The target is a bacteriophage protein: MRIITRKKPAFMELFQTGVLIRIAAVKTEDGGWRLFGVWRDKDIAVFVEAARGGIREWSGLDYLAGFVASCGISLWEVHNKTERQGPV

The starting antibody Fv, with VH and VL each numbered sequentially: VH: QITLKESGPTLVKPTQTLTLTCTFSGFPFNTGVVIISWIRQPPGKALEWLASIWGSDLKYNNPSLKSRLTVTKDTSKNQVVLTMTNMDPVDTATYYCARMLDDDDQIYGLDVWGQGTLVTVSS VL: DIQMTQSPSSLSTSVGDRVTITCRASQGIRKNLAWYQQKPGKAPKLLIYAASTLASGVASRFSGSGSGTDFTFTISSLQPEDVATYFCQQNVNPLLTFGQGTKLEIK

Predicted structure:
Amino acid sequence: MRIITRKKPAFMELFQTGVLIRIAAVKTEDGGWRLFGVWRDKDIAVFVEAARGGIREWSGLDYLAGFVASCGISLWEVHNKTERQGPV
Amino acid sequence: QITLKESGPTLVKPTQTLTLTCTFSGFPFNTGVVIISWIRQPPGKALEWLASIWGSDLKYNNPSLKSRLTVTKDTSKNQVVLTMTNMDPVDTATYYCARMLDDDDQIYGLDVWGQGTLVTVSS
Amino acid sequence: DIQMTQSPSSLSTSVGDRVTITCRASQGIRKNLAWYQQKPGKAPKLLIYAASTLASGVASRFSGSGSGTDFTFTISSLQPEDVATYFCQQNVNPLLTFGQGTKLEIK
Repeated sequence: MRIITRKKPAFMELFQTGVLIRIAAVKTEDGGWRLFGVWRDKDIAVFVEAARGGIREWSGLDYLAGFVASCGISLWEVHNKTERQGPV
Repeated sequence: QITLKESGPTLVKPTQTLTLTCTFSGFPFNTGVVIISWIRQPPGKALEWLASIWGSDLKYNNPSLKSRLTVTKDTSKNQVVLTMTNMDPVDTATYYCARMLDDDDQIYGLDVWGQGTLVTVSS
Repeated sequence: DIQMTQSPSSLSTSVGDRVTITCRASQGIRKNLAWYQQKPGKAPKLLIYAASTLASGVASRFSGSGSGTDFTFTISSLQPEDVATYFCQQNVNPLLTFGQGTKLEIK
């Protein structure tokens, strides 16, 4: 699966137009969190990008829930293991 | 220029409900990266967090006070409102509202504070 | 609930001295720790966030370090205007908790 990043406005647009499915949070090795969606009909995972570049991380799920709500996302998954296919 | 200001009654009788308003300016609040928090400080004592509200309307209350606290926002007036029921003399404190940012992978701390308002609870 | 314990509870020292205050979290908080200065009758002022990053406009004599559970706040050379109470505060989650404070005085 290929990995790309998008800043919040572009990530939101991909979600709101139905491009992203299966919105999920994945835990990092240091105990933080990343958020991604799967691109419909493609083998691509889209991670939220930090303002300064790179994959955005959150220190906890409570703060991530605030971001998810701000995107209008009502259904999302939580993966408590470091993603095997993603950020390596 | 970023400002926050607390307003409301300075004297409340026991059992009454306290309503405090935080009026802010100089930043957008309808984003998911801005948090407004209420904190109190009894005279000569430590700071105690009461409640927080995001621009997205996500909310958290201090578990020890949870049933007494309600936090709401009115974005048209740039206001966040705290309601605290069943006031008691032990609730006498200076009440602050403050801003916190959640940007990128870090929380920036409470970077802007109101001046605070002393609320006295007595008969 | 994450408890924050500061040490010492009070400190009296001389202008120009190095000041060290410690803060211990009851569980790991990564680097999600802030330090505040509070002068009598005033609101707290943010000095340091993310354990070690100076807030905008804060003098370089202030510094912080640590990760996990043990954190240190340092004033490299105490100035008269630094007389205040200092608080640590965790923000690893939205249920914010503060240390009990350290009162700093000048001899």

Every structure and binding outcome here is a computed prediction, not a measurement.

The first candidate combines VL V92P and P94I in CDR-L3, where V92 grazes target S59, G60 and Y63, and P94 rests against target D62 and Y63. Is it predicted to hold the target more tightly? Seemingly not; its grip loosens. No reliable pose emerges, and with two mutations made together, we cannot assign the blame to either.

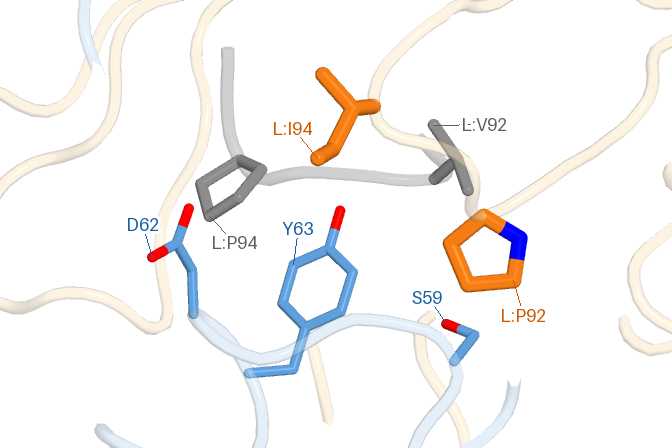
VL V92P and P94I beside target S59, D62 and Y63, with old side chains gray, new ones orange and target residues blue. Each close-up shows one of several predicted models, with close polar atoms joined by dashes; the description keeps to bonds found in a majority of the models.

VL N32, in CDR-L1, only brushes target S59. Would you expect N32L to weaken or strengthen the grip? The prediction is that it weakens it. The complex cannot be modelled with confidence, though leucine may be a poor substitute for a polar amide beside a serine.

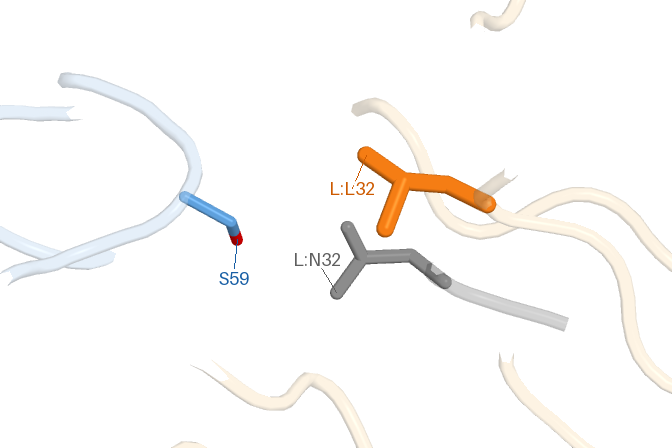
VL N32L with target S59.

In CDR-H2, VH L58 lies against target A65. Does L58R damage predicted binding? It does; binding suffers, and we keep the starting design. There is no dependable pose to inspect, but a long, charged arginine plausibly fits badly against alanine's small nonpolar surface.

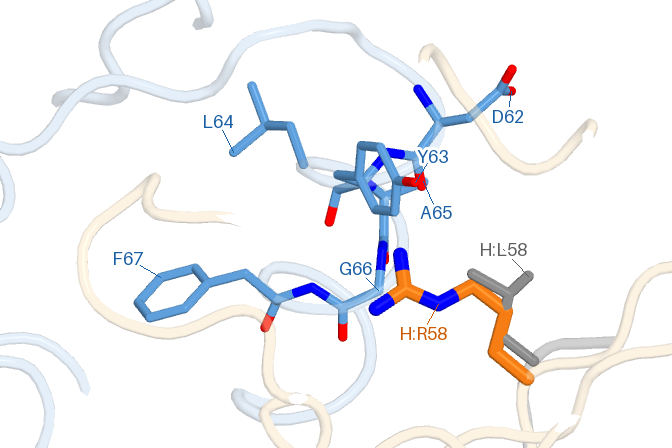
VH L58R laid onto the earlier design's pose, near target D62 through F67.

Now take VL P94I alone, replacing the proline that meets target D62 and Y63. Will the target be bound less tightly? No, far more tightly by prediction, and this becomes the best design so far. Isoleucine keeps both contacts and adds a backbone hydrogen bond to target D62. VL V92 gains a backbone-to-backbone bond with target G60, and VH W54 now reaches target D62 and G66, although VH Y60 loses its hydrogen bond to that aspartate. Proline has no backbone NH to donate, so supplying one probably helps, provided the side chain also fits. The comparison points to V92P as the first candidate's liability.

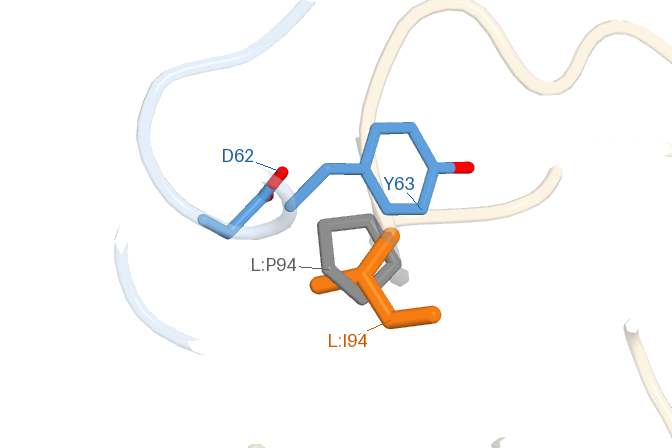
VL P94I with target D62 and Y63.

Next door, VL N93 makes a backbone hydrogen bond to target Y63. How would you describe the impact of N93Y on predicted binding? Strongly negative, most likely. Tyrosine retains the bond and touches target G60, while VH D105 loses its packing against target R52. The ring may shift how the antibody sits, but these small changes hardly explain so large a drop.

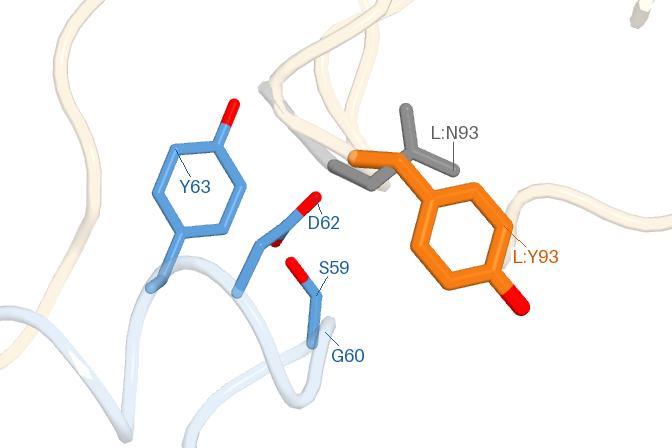
VL N93Y among target S59, G60, D62 and Y63.

VH V33, in CDR-H1, leans on target F67. Does V33D improve complementarity at the interface? No, predicted binding worsens sharply, and no trustworthy pose is found. In these surroundings, trading a nonpolar contact for a charge may carry a cost that nothing repays.

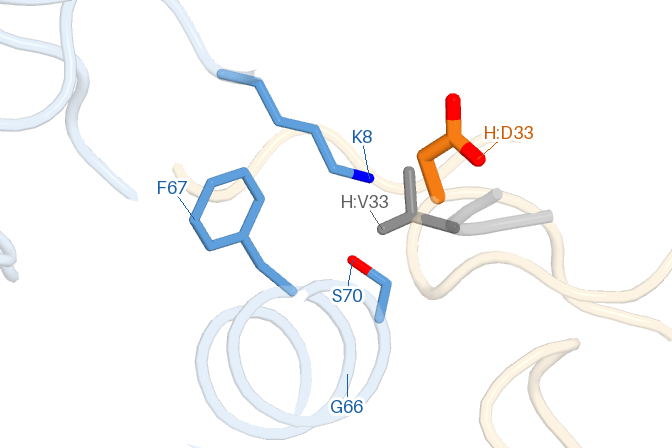
VH V33D laid onto the earlier design's pose, near target K8, G66, F67 and S70.

VH Y108, in CDR-H3, makes no lasting contact with the target. Does the Y108I candidate hold on more tightly? Seemingly yes; predicted binding improves, and we carry the mutation forward. Isoleucine makes no lasting contact either, so the contacts leave the gain unexplained. An indirect effect on the loop's shape is one possibility.

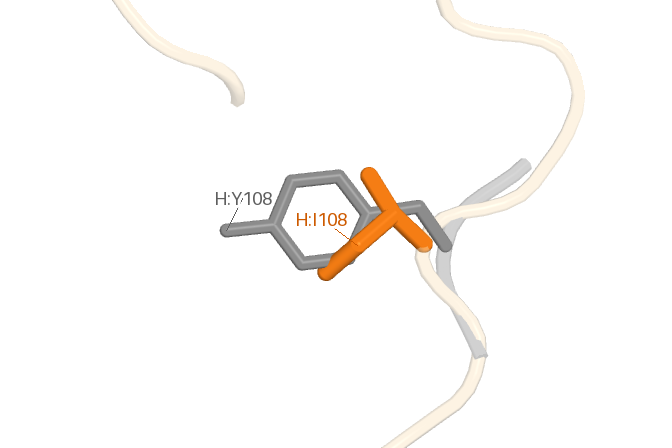
VH Y108I, with no target residue close enough to be drawn.

Back in CDR-L3, VL L96 just reaches target Y63. Can you tell me whether L96N weakens or strengthens the grip? Neither; the predicted grip is essentially unchanged, so leucine stays. Asparagine hydrogen-bonds to target Y63, VL R30 gains a salt bridge with target E57, and VL V92 settles against target S59. Polar groups must shed water to pair up, which may cancel the benefit.

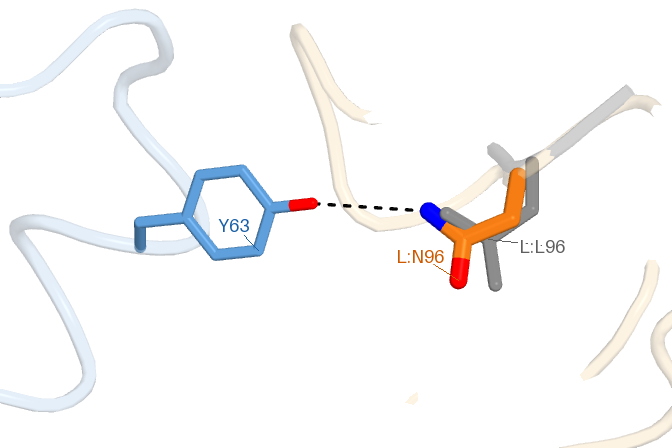
VL L96N with target Y63.

VL I94 nestles against target D62 and Y63, with its backbone bond to the former. Does I94F damage binding? It does; predicted binding suffers badly. The pose becomes uncertain, so we can only infer that a rigid aromatic ring is too bulky for the space isoleucine fills.

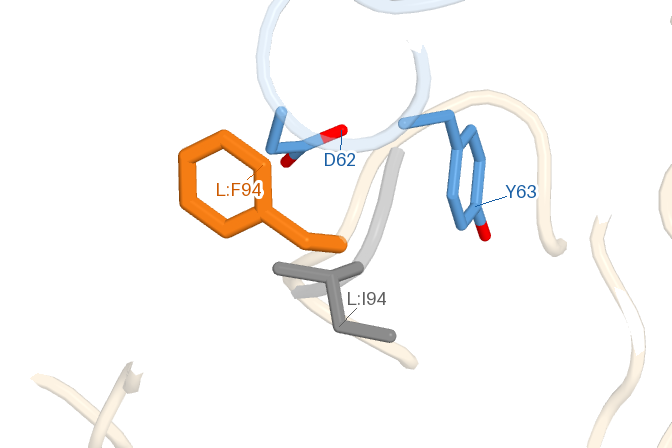
VL I94F laid onto the earlier design's pose, beside target D62 and Y63.

Suppose that same isoleucine against target D62 and Y63 becomes methionine. Will the target be bound less tightly after VL I94M? Yes, far less tightly, the prediction says. Yet methionine preserves both contacts and the backbone bond. Elsewhere, VH V33 leaves target F67 and VH D104 loses its backbone bond with target A51, while polar contacts form with target R56, E57 and W58. A backbone NH at VL 94 is apparently not enough; isoleucine's compact, branched shape probably matters too.

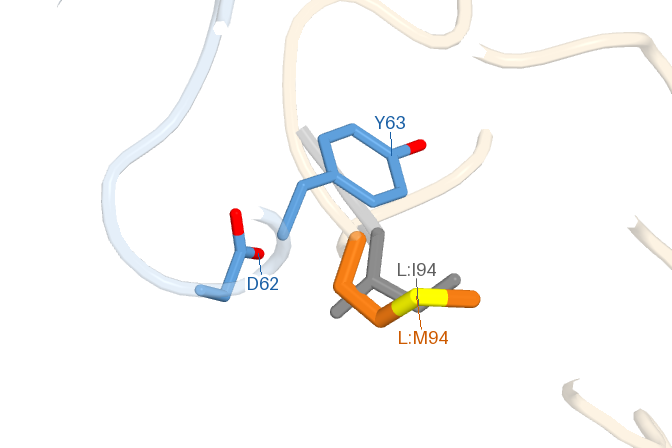
VL I94M with target D62 and Y63.

VH M100, in CDR-H3, also presses on target Y63. What impact would you expect from M100W? Most likely a large negative one on predicted binding. Tryptophan still touches that tyrosine, but VH I35 loses contact with it, and VH W54 parts from target D62. The larger ring seems to displace its neighbours in an already crowded spot.

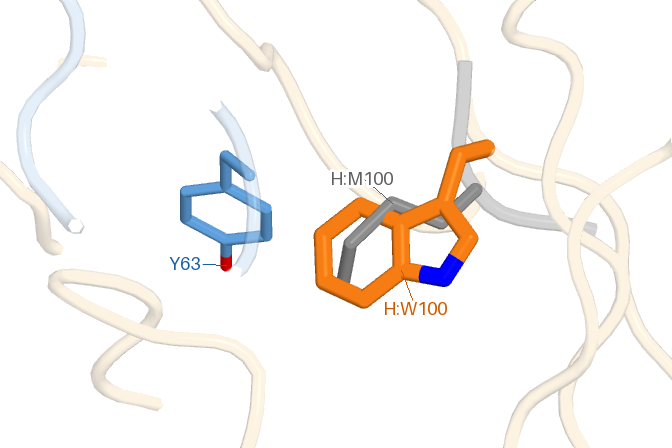
VH M100W with target Y63.

VL V92 makes backbone hydrogen bonds with target S59 and G60. Does V92T improve complementarity? No, predicted binding is about the same, and we keep valine. Both bonds survive, which makes sense: they use the main chain, and threonine has nearly valine's shape. Proline, tried here earlier, constrains that main chain much more.

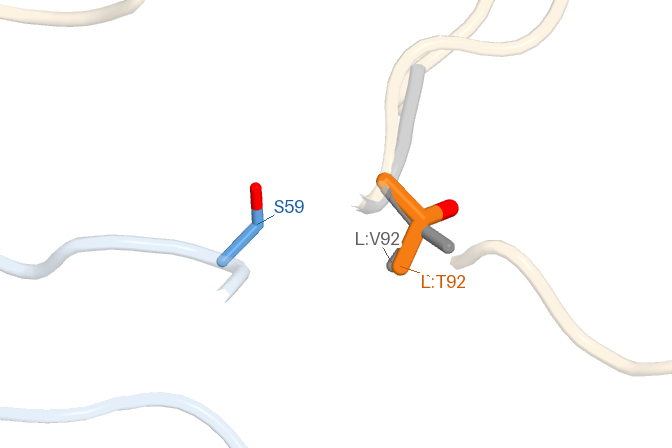
VL V92T with target S59.

The next candidate pairs VH W54T with L58I. The tryptophan covers target D62, Y63 and G66, and the leucine meets target A65. Does this pair hold the target more tightly? Seemingly not; the predicted grip loosens. Isoleucine maintains the contact with target A65, whereas threonine finds no steady partner. Losing the aromatic surface against the helix is the likelier cause, though neither mutation is tested alone.

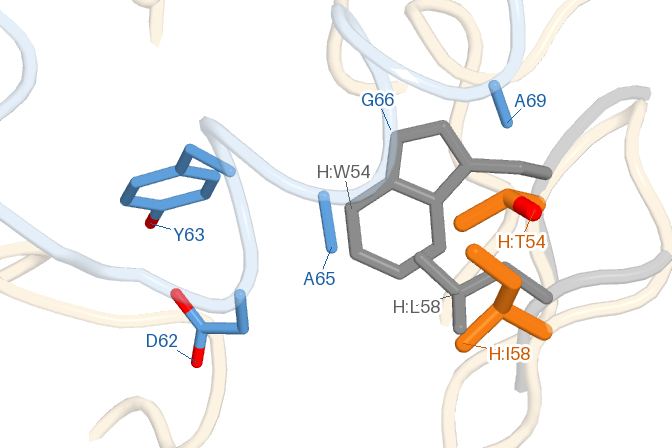
VH W54T and L58I with target D62, Y63, A65, G66 and A69.

VH D103 sits in a run of aspartates in CDR-H3 and skims target A51. Would D103E weaken or strengthen the grip? It is predicted to weaken it. Glutamate makes no stable contact, and VH D104 loses its backbone bond with target A51. VH D105 gives up packing on target R52 and a hydrogen bond to its backbone, touching target A50 and R56 instead. Although VL R30 gains a salt bridge with target E57, one extra methylene appears to unsettle the loop without altering its charge.

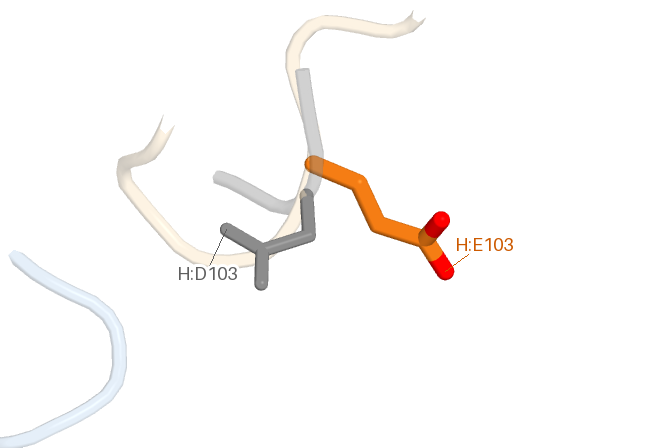
VH D103E, with no target residue near enough to be shown.

Now combine VH V33D with W54F, replacing the valine on target F67 and the tryptophan on target D62, Y63 and G66. Does the combination damage binding? It doesn't; predicted binding improves, and both mutations enter the best design so far. VH D33 forms a salt bridge with target K8, while VH F54 keeps a ring against target Y63 and G66. VH G32 gains a backbone hydrogen bond to target S70, and VH S56 touches that serine and bonds to the backbone of target G66.

Recall that V33D alone fares much worse. Perhaps the smaller ring lets the loops settle so that aspartate can reach the lysine. But W54F is never tested alone, and VH Y108I has arrived in between, so no single mutation can take the credit.

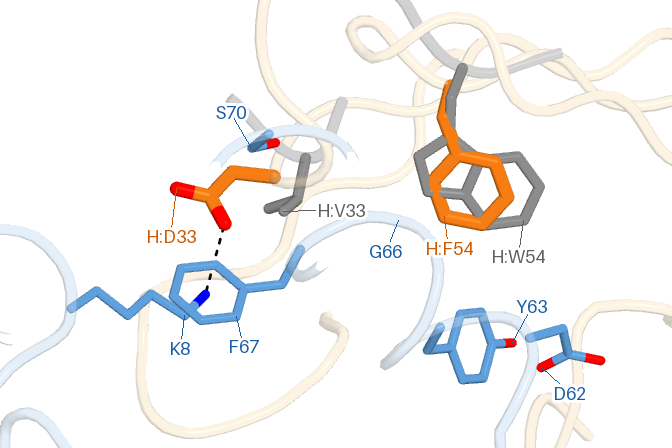
VH V33D and W54F with target K8, D62, Y63, G66, F67 and S70.

VH D102, in CDR-H3, forms salt bridges with target K8 and R56. How would you describe the impact of D102I? Most likely severely negative for predicted binding. Isoleucine touches target Y63 but forfeits both bridges. VH D33 switches from target K8 to R56, VH D104 trades its bridge to target K8 for contacts with A50 and A51, and VH G32 loses its bond to target S70. The aspartate probably anchors a charge network that one nonpolar contact cannot replace.

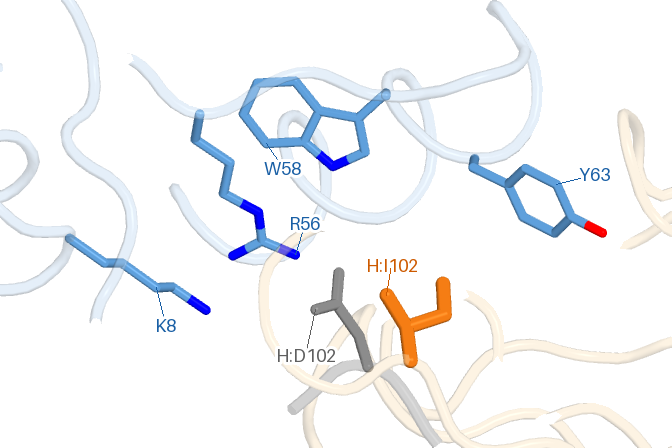
VH D102I with target K8, R56, W58 and Y63.

The best design overall carries VL P94I with VH V33D, W54F and Y108I, and is predicted to bind far better than the start, with a confidently modelled interface: VH: QITLKESGPTLVKPTQTLTLTCTFSGFPFNTGDVIISWIRQPPGKALEWLASIFGSDLKYNNPSLKSRLTVTKDTSKNQVVLTMTNMDPVDTATYYCARMLDDDDQIIGLDVWGQGTLVTVSS VL: DIQMTQSPSSLSTSVGDRVTITCRASQGIRKNLAWYQQKPGKAPKLLIYAASTLASGVASRFSGSGSGTDFTFTISSLQPEDVATYFCQQNVNILLTFGQGTKLEIK

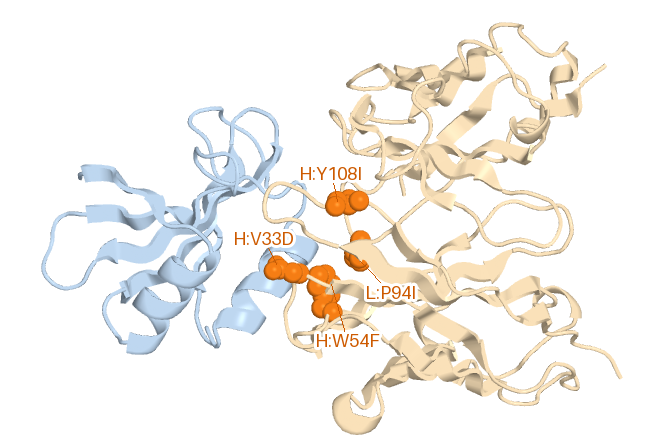
The whole final complex, with the target pale blue, the binder pale orange and the side chains that differ from the start as orange spheres.

So what does this target want from a binder? The predictions favor a snug nonpolar surround for target Y63, built from VH I35, F54, M100 and I107 and VL I94. At VL 94 they prefer isoleucine to proline, methionine or phenylalanine, while VL 91 to 94 supply backbone hydrogen bonds to target S59, D62 and Y63. Further along the helix, they favor an aromatic ring at VH 54 over target G66 and an aliphatic side chain at VH 58 against target A65.

They also favor acidic partners for the target's basic residues: VH D33, D102 and D104 for target K8, VH D102 for target R56, and VH D105 for target R52. The aspartate at VH 33 is supported only in the company of VH F54 and I108.

Finally, the predictions advise against proline at VL 92, large rings at VL 93, VL 94 or VH 100, leucine at VL 32, arginine at VH 58, lengthening VH D103 and removing the charge of VH D102. They reward side chains that suit their neighbours, and extra contacts alone are no guarantee of a better design.